# Editing a minibinder against a BlaI/MecI/CopY family regulator

One target arginine stands out at this site, offering a salt bridge, a hydrogen bond and a long flank for packing. It belongs to a BlaI/MecI/CopY family transcriptional regulator from a candidate division Zixibacteria bacterium. All structures and binding outcomes here are computed, not measured.

Target sequence: MIKAFEKLSRRERQIMDVIYQNGTATVSEVQQAIPDSPNYSSVRAILGILENKGYVRHKKNGRAYVYSPVIKRKQASNQMLKQMVNTFFDGSVENVVAALISMKSSQLSEDDFERLSKLIDDYREKEQSDD

Starting 79-residue binder: SEAVRRIVVALGEAIFSQAVKKGLTYEEAQEGLLYFAQGLFLAAGLIESLQEATDLAYQWAEENREPFEEARRRRRRRQ

The two are predicted to dock like this:
Amino acid sequence: MIKAFEKLSRRERQIMDVIYQNGTATVSEVQQAIPDSPNYSSVRAILGILENKGYVRHKKNGRAYVYSPVIKRKQASNQMLKQMVNTFFDGSVENVVAALISMKSSQLSEDDFERLSKLIDDYREKEQSDD
Amino acid sequence: SEAVRRIVVALGEAIFSQAVKKGLTYEEAQEGLLYFAQGLFLAAGLIESLQEATDLAYQWAEENREPFEEARRRRRRRQ
Repeated sequence: MIKAFEKLSRRERQIMDVIYQNGTATVSEVQQAIPDSPNYSSVRAILGILENKGYVRHKKNGRAYVYSPVIKRKQASNQMLKQMVNTFFDGSVENVVAALISMKSSQLSEDDFERLSKLIDDYREKEQSDD
Repeated sequence: SEAVRRIVVALGEAIFSQAVKKGLTYEEAQEGLLYFAQGLFLAAGLIESLQEATDLAYQWAEENREPFEEARRRRRRRQ
């Protein structure tokens, strides 16, 4: 159900991408990672919103807050993929693989494609073993 | 990069097609695409490309809003 996804604004998602990419970030580090970044006070406000939504937490390092994701990168990605496979593909990883393989415009490098296919297959094996 | 763009386009086509079949709104389809792109790129270890993938997904979704809405109207007429 799409209602299970918390809505993030575009700026909130950009900032979460930075947090996931770097593992941690200060306000200044977020600003440096976004090419058309909001000003310092805006980024700080958005990080506060994300913290209230439960997406990040902070620790004080010297005079600066250092933000990290509440759910770490690996666990977050597994949850996202599980939800999307269930929501859009009726729980069938095979349908996801078929859709990605059959696309005419897909000219992924063979390494990238193999990596994506392997991760989808690994997700399927985990799901079957949990059953 | 061209590879990232092609992954995002392929994902968008698959998600939007499924969203039409499920009777979802454009906003629901867009949220799904962004969430799935984020999850897929994180899982694949394509972390350096994550922001690019997000930006391309927003761009692709906006460019495909009208085709999506037309497909929704066509499906409702057949039902």

## 1. G39D/L40M/Q51Y

Binder G39 grazes target S77, M80 and L81, L40 rests against target L81 and L116, and Q51 hydrogen-bonds to target Q21 and A33. Is this mutant's predicted binding stronger or weaker?

Much weaker, so the starting design stays. No reliable bound structure emerges; aspartate may be hard to bury where glycine sat.

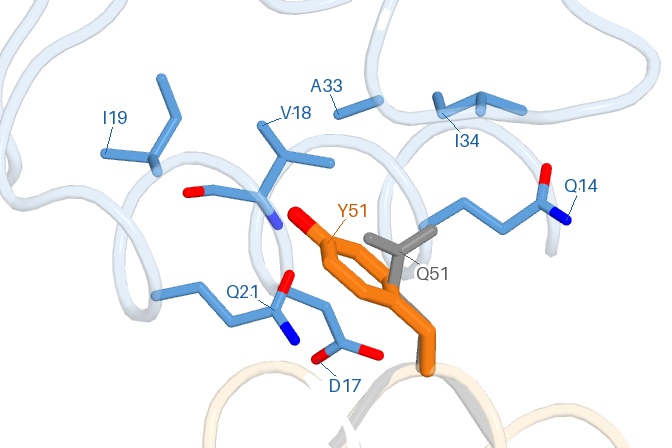
Q51Y overlaid on the earlier pose near target Q21 and A33, with the old side chain gray, the new orange and target residues blue. Only one of the repeated predictions is pictured each time, with dashes for its possible hydrogen bonds; some don't hold up in repeat predictions, and the text doesn't count them.

## 2. A3E/L46Q

A3 in helix 1 only brushes target D112, as loop residue L46 does target R115. Does A3E/L46Q make a better binder in the prediction?

No, a far worse one, and it is dropped. Its placement is uncertain, and such faint contacts do not explain the loss.

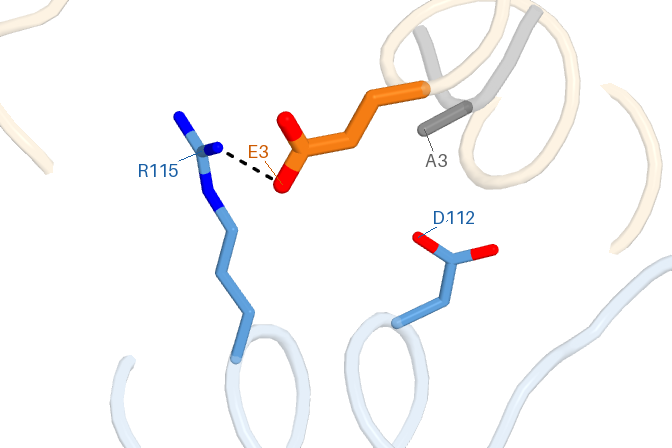
A3E beside target D112 and R115.

## 3. L24I/E31Q/L34E

Loop residue L24 touches target I2 and F88. In helix 2, E31 forms a salt bridge with the target's arginine R13, and L34 leans on it. Would this mutant be expected to bind any differently from the best design so far?

Yes, far more weakly, with no dependable pose. Disturbing both the charge pairing and the packing at target R13 may be responsible.

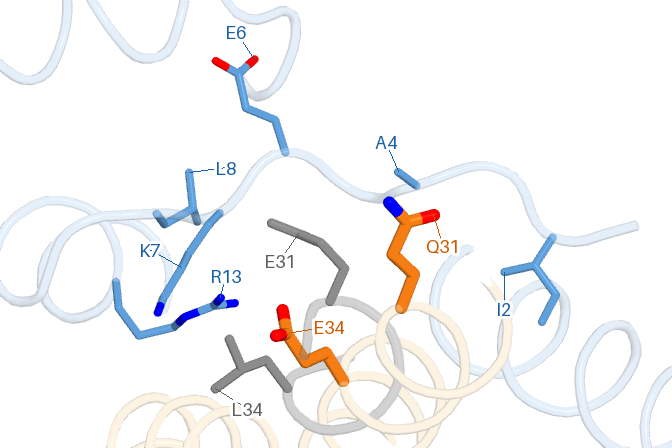
E31Q/L34E near target K7 and R13.

## 4. L34D/Y35T/G39T

Along helix 2, L34 meets target R13, Y35 covers target F5, M80, Q83 and M84, and G39 skims target S77. Do these edits weaken or strengthen the modelled association?

They weaken it greatly, leaving the contacts unresolved. Short polar side chains at 34 and 35 probably give up hydrophobic packing.

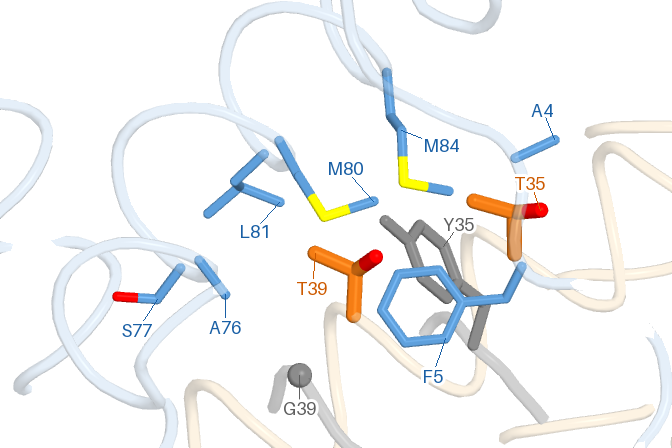
Y35T/G39T facing target F5, S77, M80 and M84.

## 5. I47L/T54E

In helix 3, I47 lies against target Q21 and R73, while T54 touches target R13 and hydrogen-bonds to target D17. Which word fits the predicted binding, stronger or weaker?

Weaker, by a wide margin. The complex is poorly defined; in the starting arrangement, glutamate may turn a hydrogen bond with target D17 into repulsion.

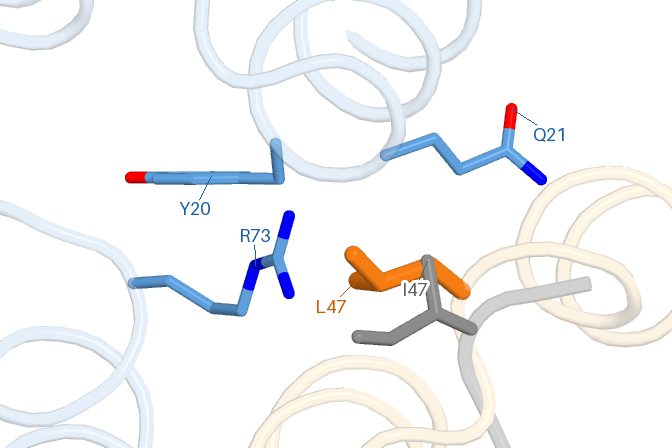
I47L overlaid on the earlier pose near target Y20, Q21 and R73.

## 6. R6S/A43L

R6 in helix 1 rests on target Q107, and A43 in helix 2 just reaches target S77, L81 and L119. Is R6S/A43L predicted to make a better binder?

No, a much worse one, without a settled position. Serine may fall short of target Q107, or leucine may crowd the alanine's space.

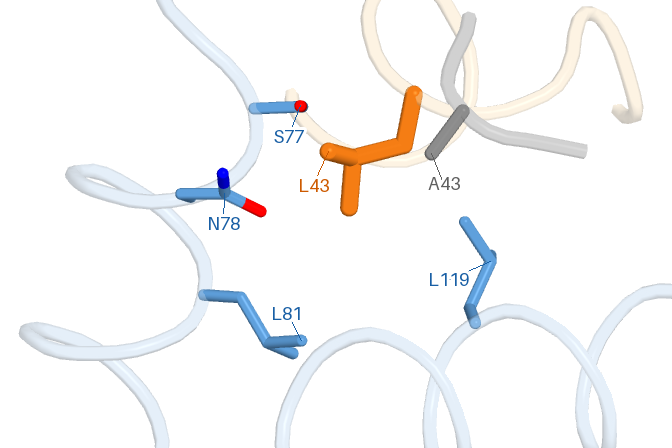
A43L beside target S77, L81 and L119.

## 7. Y35K/L42I/Q51S

Binder Y35 lies over target M80 and M84, L42 nestles among target Y20, R73, S77 and M80, and Q51 hydrogen-bonds to target Q21. Would the modelled mutant bind any differently?

Yes, much more weakly. Its contacts cannot be trusted, but placing lysine's charge against methionines is a plausible cost.

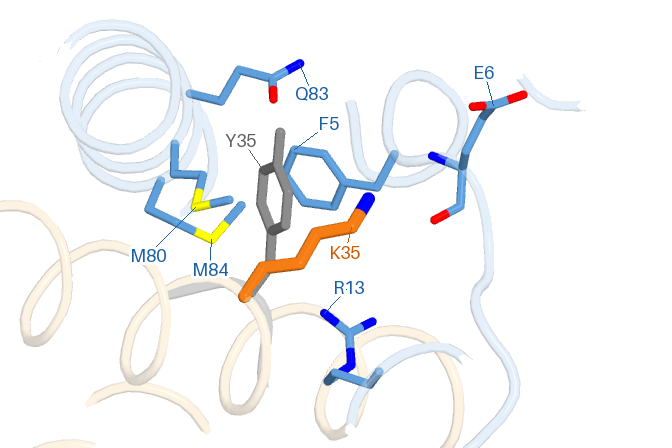
Y35K overlaid on the earlier pose near target F5, M80, Q83 and M84.

## 8. E31L/L50H

Binder E31 touches target K7 and pairs with target R13; L50 in helix 3 meets target D17 and Q21. Does E31L/L50H weaken or strengthen the predicted association?

It weakens it, and the pose is unclear. Leucine cannot form a salt bridge, though the histidine could also be responsible.

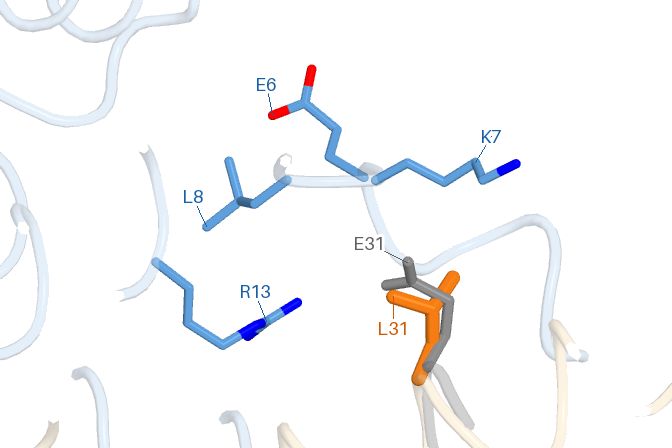
E31L overlaid on the earlier pose near target K7 and R13.

## 9. A10S/Q18M/Y58M

In helix 1, A10 contacts target M103, and Q18 target F88 and F89. Y58 in helix 3 lies along target R10. Is computed binding stronger or weaker?

Far weaker, with no convincing complex. Added polarity beside methionine, or losing a ring against arginine, might contribute.

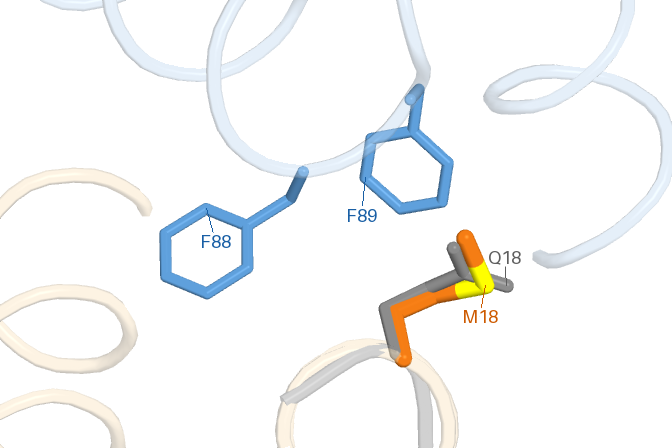
Q18M overlaid on the earlier pose near target F88 and F89.

## 10. A19S/E48M

A19 in helix 1 grazes target F88, and E48 in helix 3 grazes target Q21. Does A19S/E48M make a better predicted binder?

No, a far worse one that cannot be placed reliably. These marginal contacts offer no clear explanation.

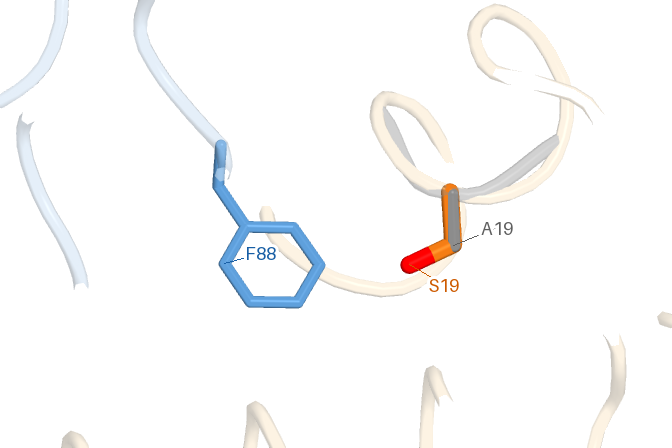
A19S overlaid on the earlier pose near target F88.

## 11. L42A/T54Y

Binder L42 fits among target Y20, R73, S77 and M80, while T54 hydrogen-bonds to target D17. Would predicted binding differ from that of the best design so far, still the starting sequence?

Yes, it is much weaker, and the geometry is uncertain. Alanine probably leaves a gap, and tyrosine may be too bulky for threonine's place.

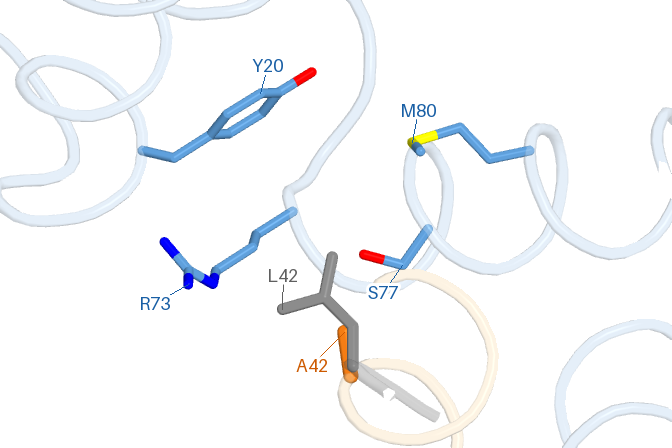
L42A among target Y20, R73, S77 and M80.

## 12. E13Q/S17R/Y35L

E13 and S17 in helix 1 have no lasting target contact. Binder Y35 covers target F5, M80 and M84 and hydrogen-bonds to target Q83. Does this mutant weaken or strengthen the modelled association?

It strengthens it, and all three edits carry forward. Binder Q13 now rests on target M103, which R17 brushes, and L35 meets target A4, M80 and Q83. The binder shifts: I15 gains packing with target M84 and A19 with target F88, while E31 and L34 let go of target R13, and E31 nears the like-charged target E6.

Better hydrophobic packing along helix 1 may outweigh those costs. Leucine also keeps position 35 nonpolar, unlike threonine or lysine, but no edit can be credited alone.

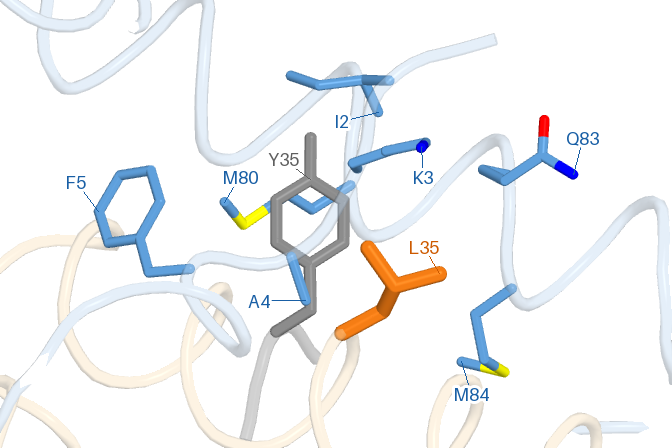
Y35L near target A4, M80 and Q83.

## 13. A19V/Q51L

Binder A19 now sits against target F88, and Q51 hydrogen-bonds to target R13. Which describes this mutant's predicted binding, stronger or weaker?

Much weaker, so it is discarded. No clear pose remains; leucine cannot keep the hydrogen bond, and branched valine may crowd the ring.

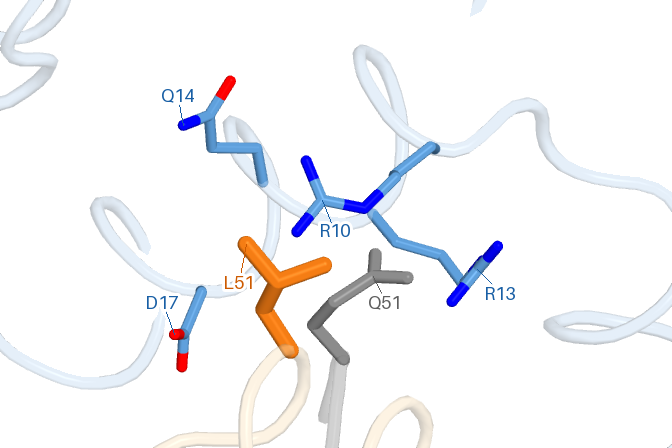
Q51L near target R10, R13 and D17.

## 14. F36M/L50M/Q51E

F36 in helix 2 presses on target L81 and M84. Binder L50 contacts target F5, R13 and D17, and Q51 hydrogen-bonds to target R13. Are these edits expected to make a better binder?

No, a far worse one, with unresolved contacts. Flexible methionines may fit less snugly, and glutamate may be repelled by target D17.

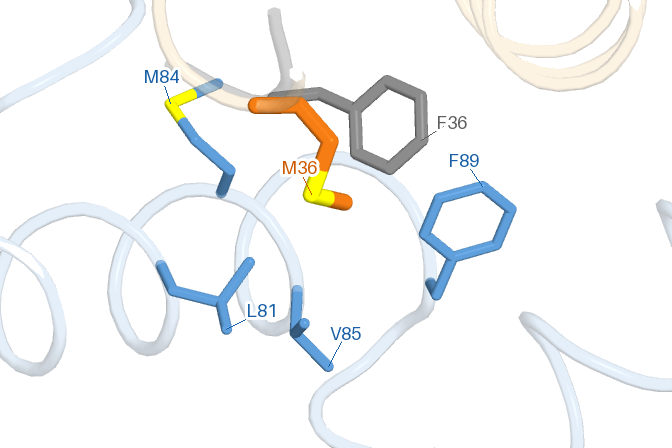
F36M beside target L81, M84 and F89.

## 15. A3E/L11M

In helix 1, A3 brushes target D112, and L11 sits among target M84, F89 and L100. Would A3E/L11M be predicted to bind any differently from the best design so far?

Yes, more strongly, and both edits are kept. E3 forms a salt bridge with target R115, and M11 adds target V96 to leucine's partners. Binder A14 also gains target M103, and F36 gains target L116. Methionine's longer reach may fill this hydrophobic patch better. A3E was also in losing mutant 2, so it is no guarantee of a gain.

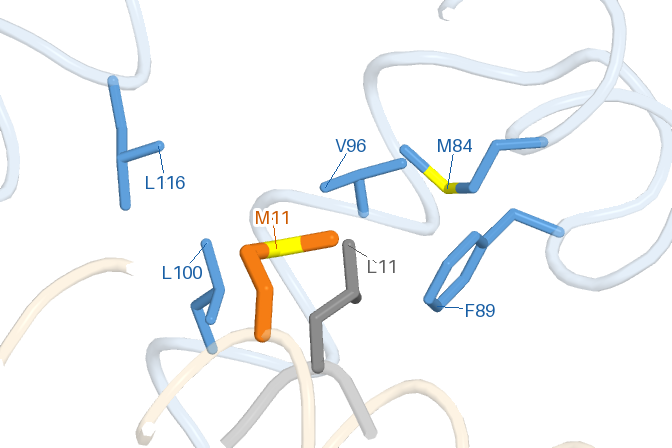
L11M among target M84, F89, V96 and L100.

## 16. L46Q/I47L/T54E

In the current pose, loop residue L46 and neighbouring I47 make no consistent target contact, and T54 only skims target R13. Do these edits weaken or strengthen the computed association?

They strengthen it greatly, and all are kept. L47 settles against target D17, V18 and Q21, and Q46 brushes target Q21. E54 lies along target R13, despite the like charge of target D17 nearby. Target R13 also regains its salt bridge with binder E31, packing with L34 and hydrogen bond with Q38.

These same edits appeared in losing mutants 2 and 5. The pose has since shifted, which may let them add contacts where they once disrupted existing ones.

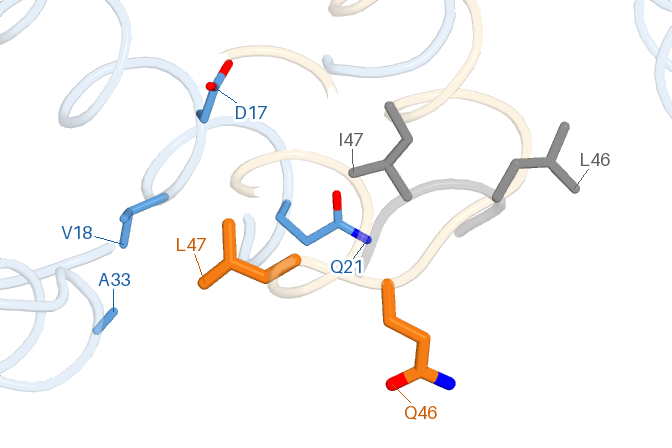
L46Q/I47L near target D17, V18 and Q21, with the old binder overlaid on the new pose.

## 17. L24V/E31N/E54F

Binder L24 touches target F88, E31 pairs with target R13, and E54 lies by target R13 and D17. Is this mutant's modelled binding stronger or weaker?

Far weaker, so it is set aside. V24 scarcely reaches target F88, and N31 loses the salt bridge. F54 still meets target R13, but binder Q38 loses its packing there, as L47 does with target D17. Removing both acids around the arginine probably costs more than relieving repulsion saves.

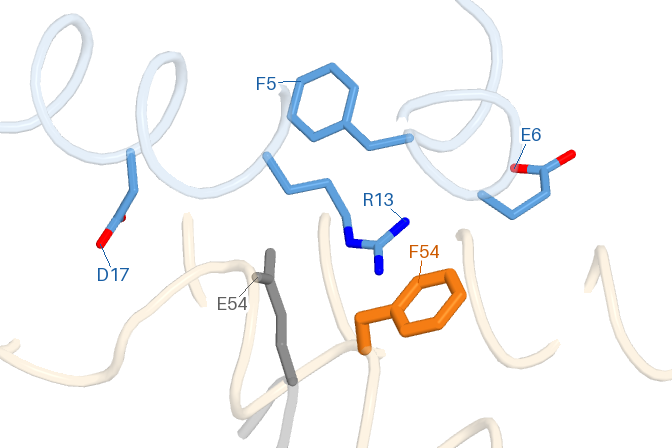
E54F near target F5, R13 and D17.

## 18. R17Y/L34F/G39L

Binder R17 grazes target S102 and M103, L34 leans on target R13, and the G39 backbone hydrogen-bonds to target S77. Do these edits make a better binder in the prediction?

No, a much worse one, lacking a credible pose, and they are dropped. Like aspartate and threonine, leucine at 39 may hold helix 2 away from the target, though none was tested alone.

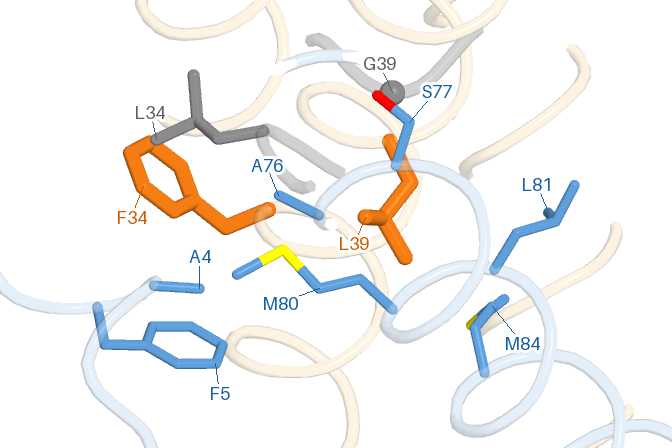
L34F/G39L with target F5, S77, M80 and L81.

## What this target wants from a binder

The best design overall is mutant 16, carrying A3E/L11M/E13Q/S17R/Y35L/L46Q/I47L/T54E. It is predicted to bind far better than the start, with a confidently modelled interface.

Final sequence: SEEVRRIVVAMGQAIFRQAVKKGLTYEEAQEGLLLFAQGLFLAAGQLESLQEAEDLAYQWAEENREPFEEARRRRRRRQ

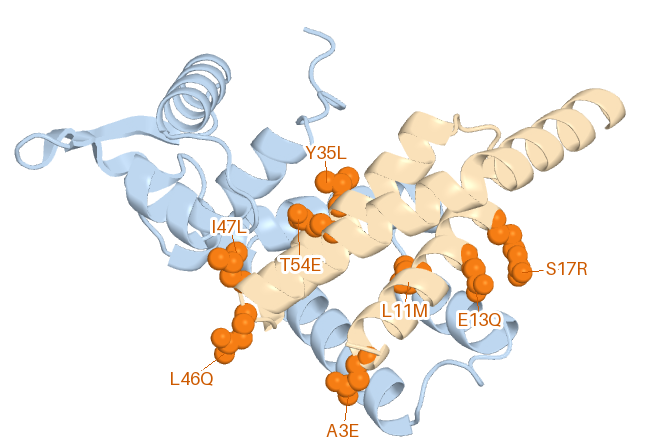
The final complex, with the target pale blue, the binder pale orange and side chains changed from the start as orange spheres.

On helix 1, the predictions favor a nonpolar face: M11 and I15 against the target patch around M84 and F89, with small alanines at 10, 14 and 19. Binder Q18, K22 and L24 gather around target F88, and K22 pairs with target D90.

On helix 2, they favor hydrophobic L35, F36, L40 and L42 against target Y20, M80, M84, L116 and L119, with glycine at 39 allowing a close approach. Target R13 is best served by a mixture of acidic E31 and E54, aliphatic L34 and hydrogen-bonding Q38. Helix 3 adds L47 against target V18, polar Q51 at the backbone of target A33, and acidic D55 and aromatic Y58 at target R10.

The predictions argue against enlarging binder G39, shrinking L42, putting threonine or lysine at 35, or replacing E31, L34 or Q51. Because edits always came in groups, these are inferences, and an edit disfavored in one pose may be favored in another.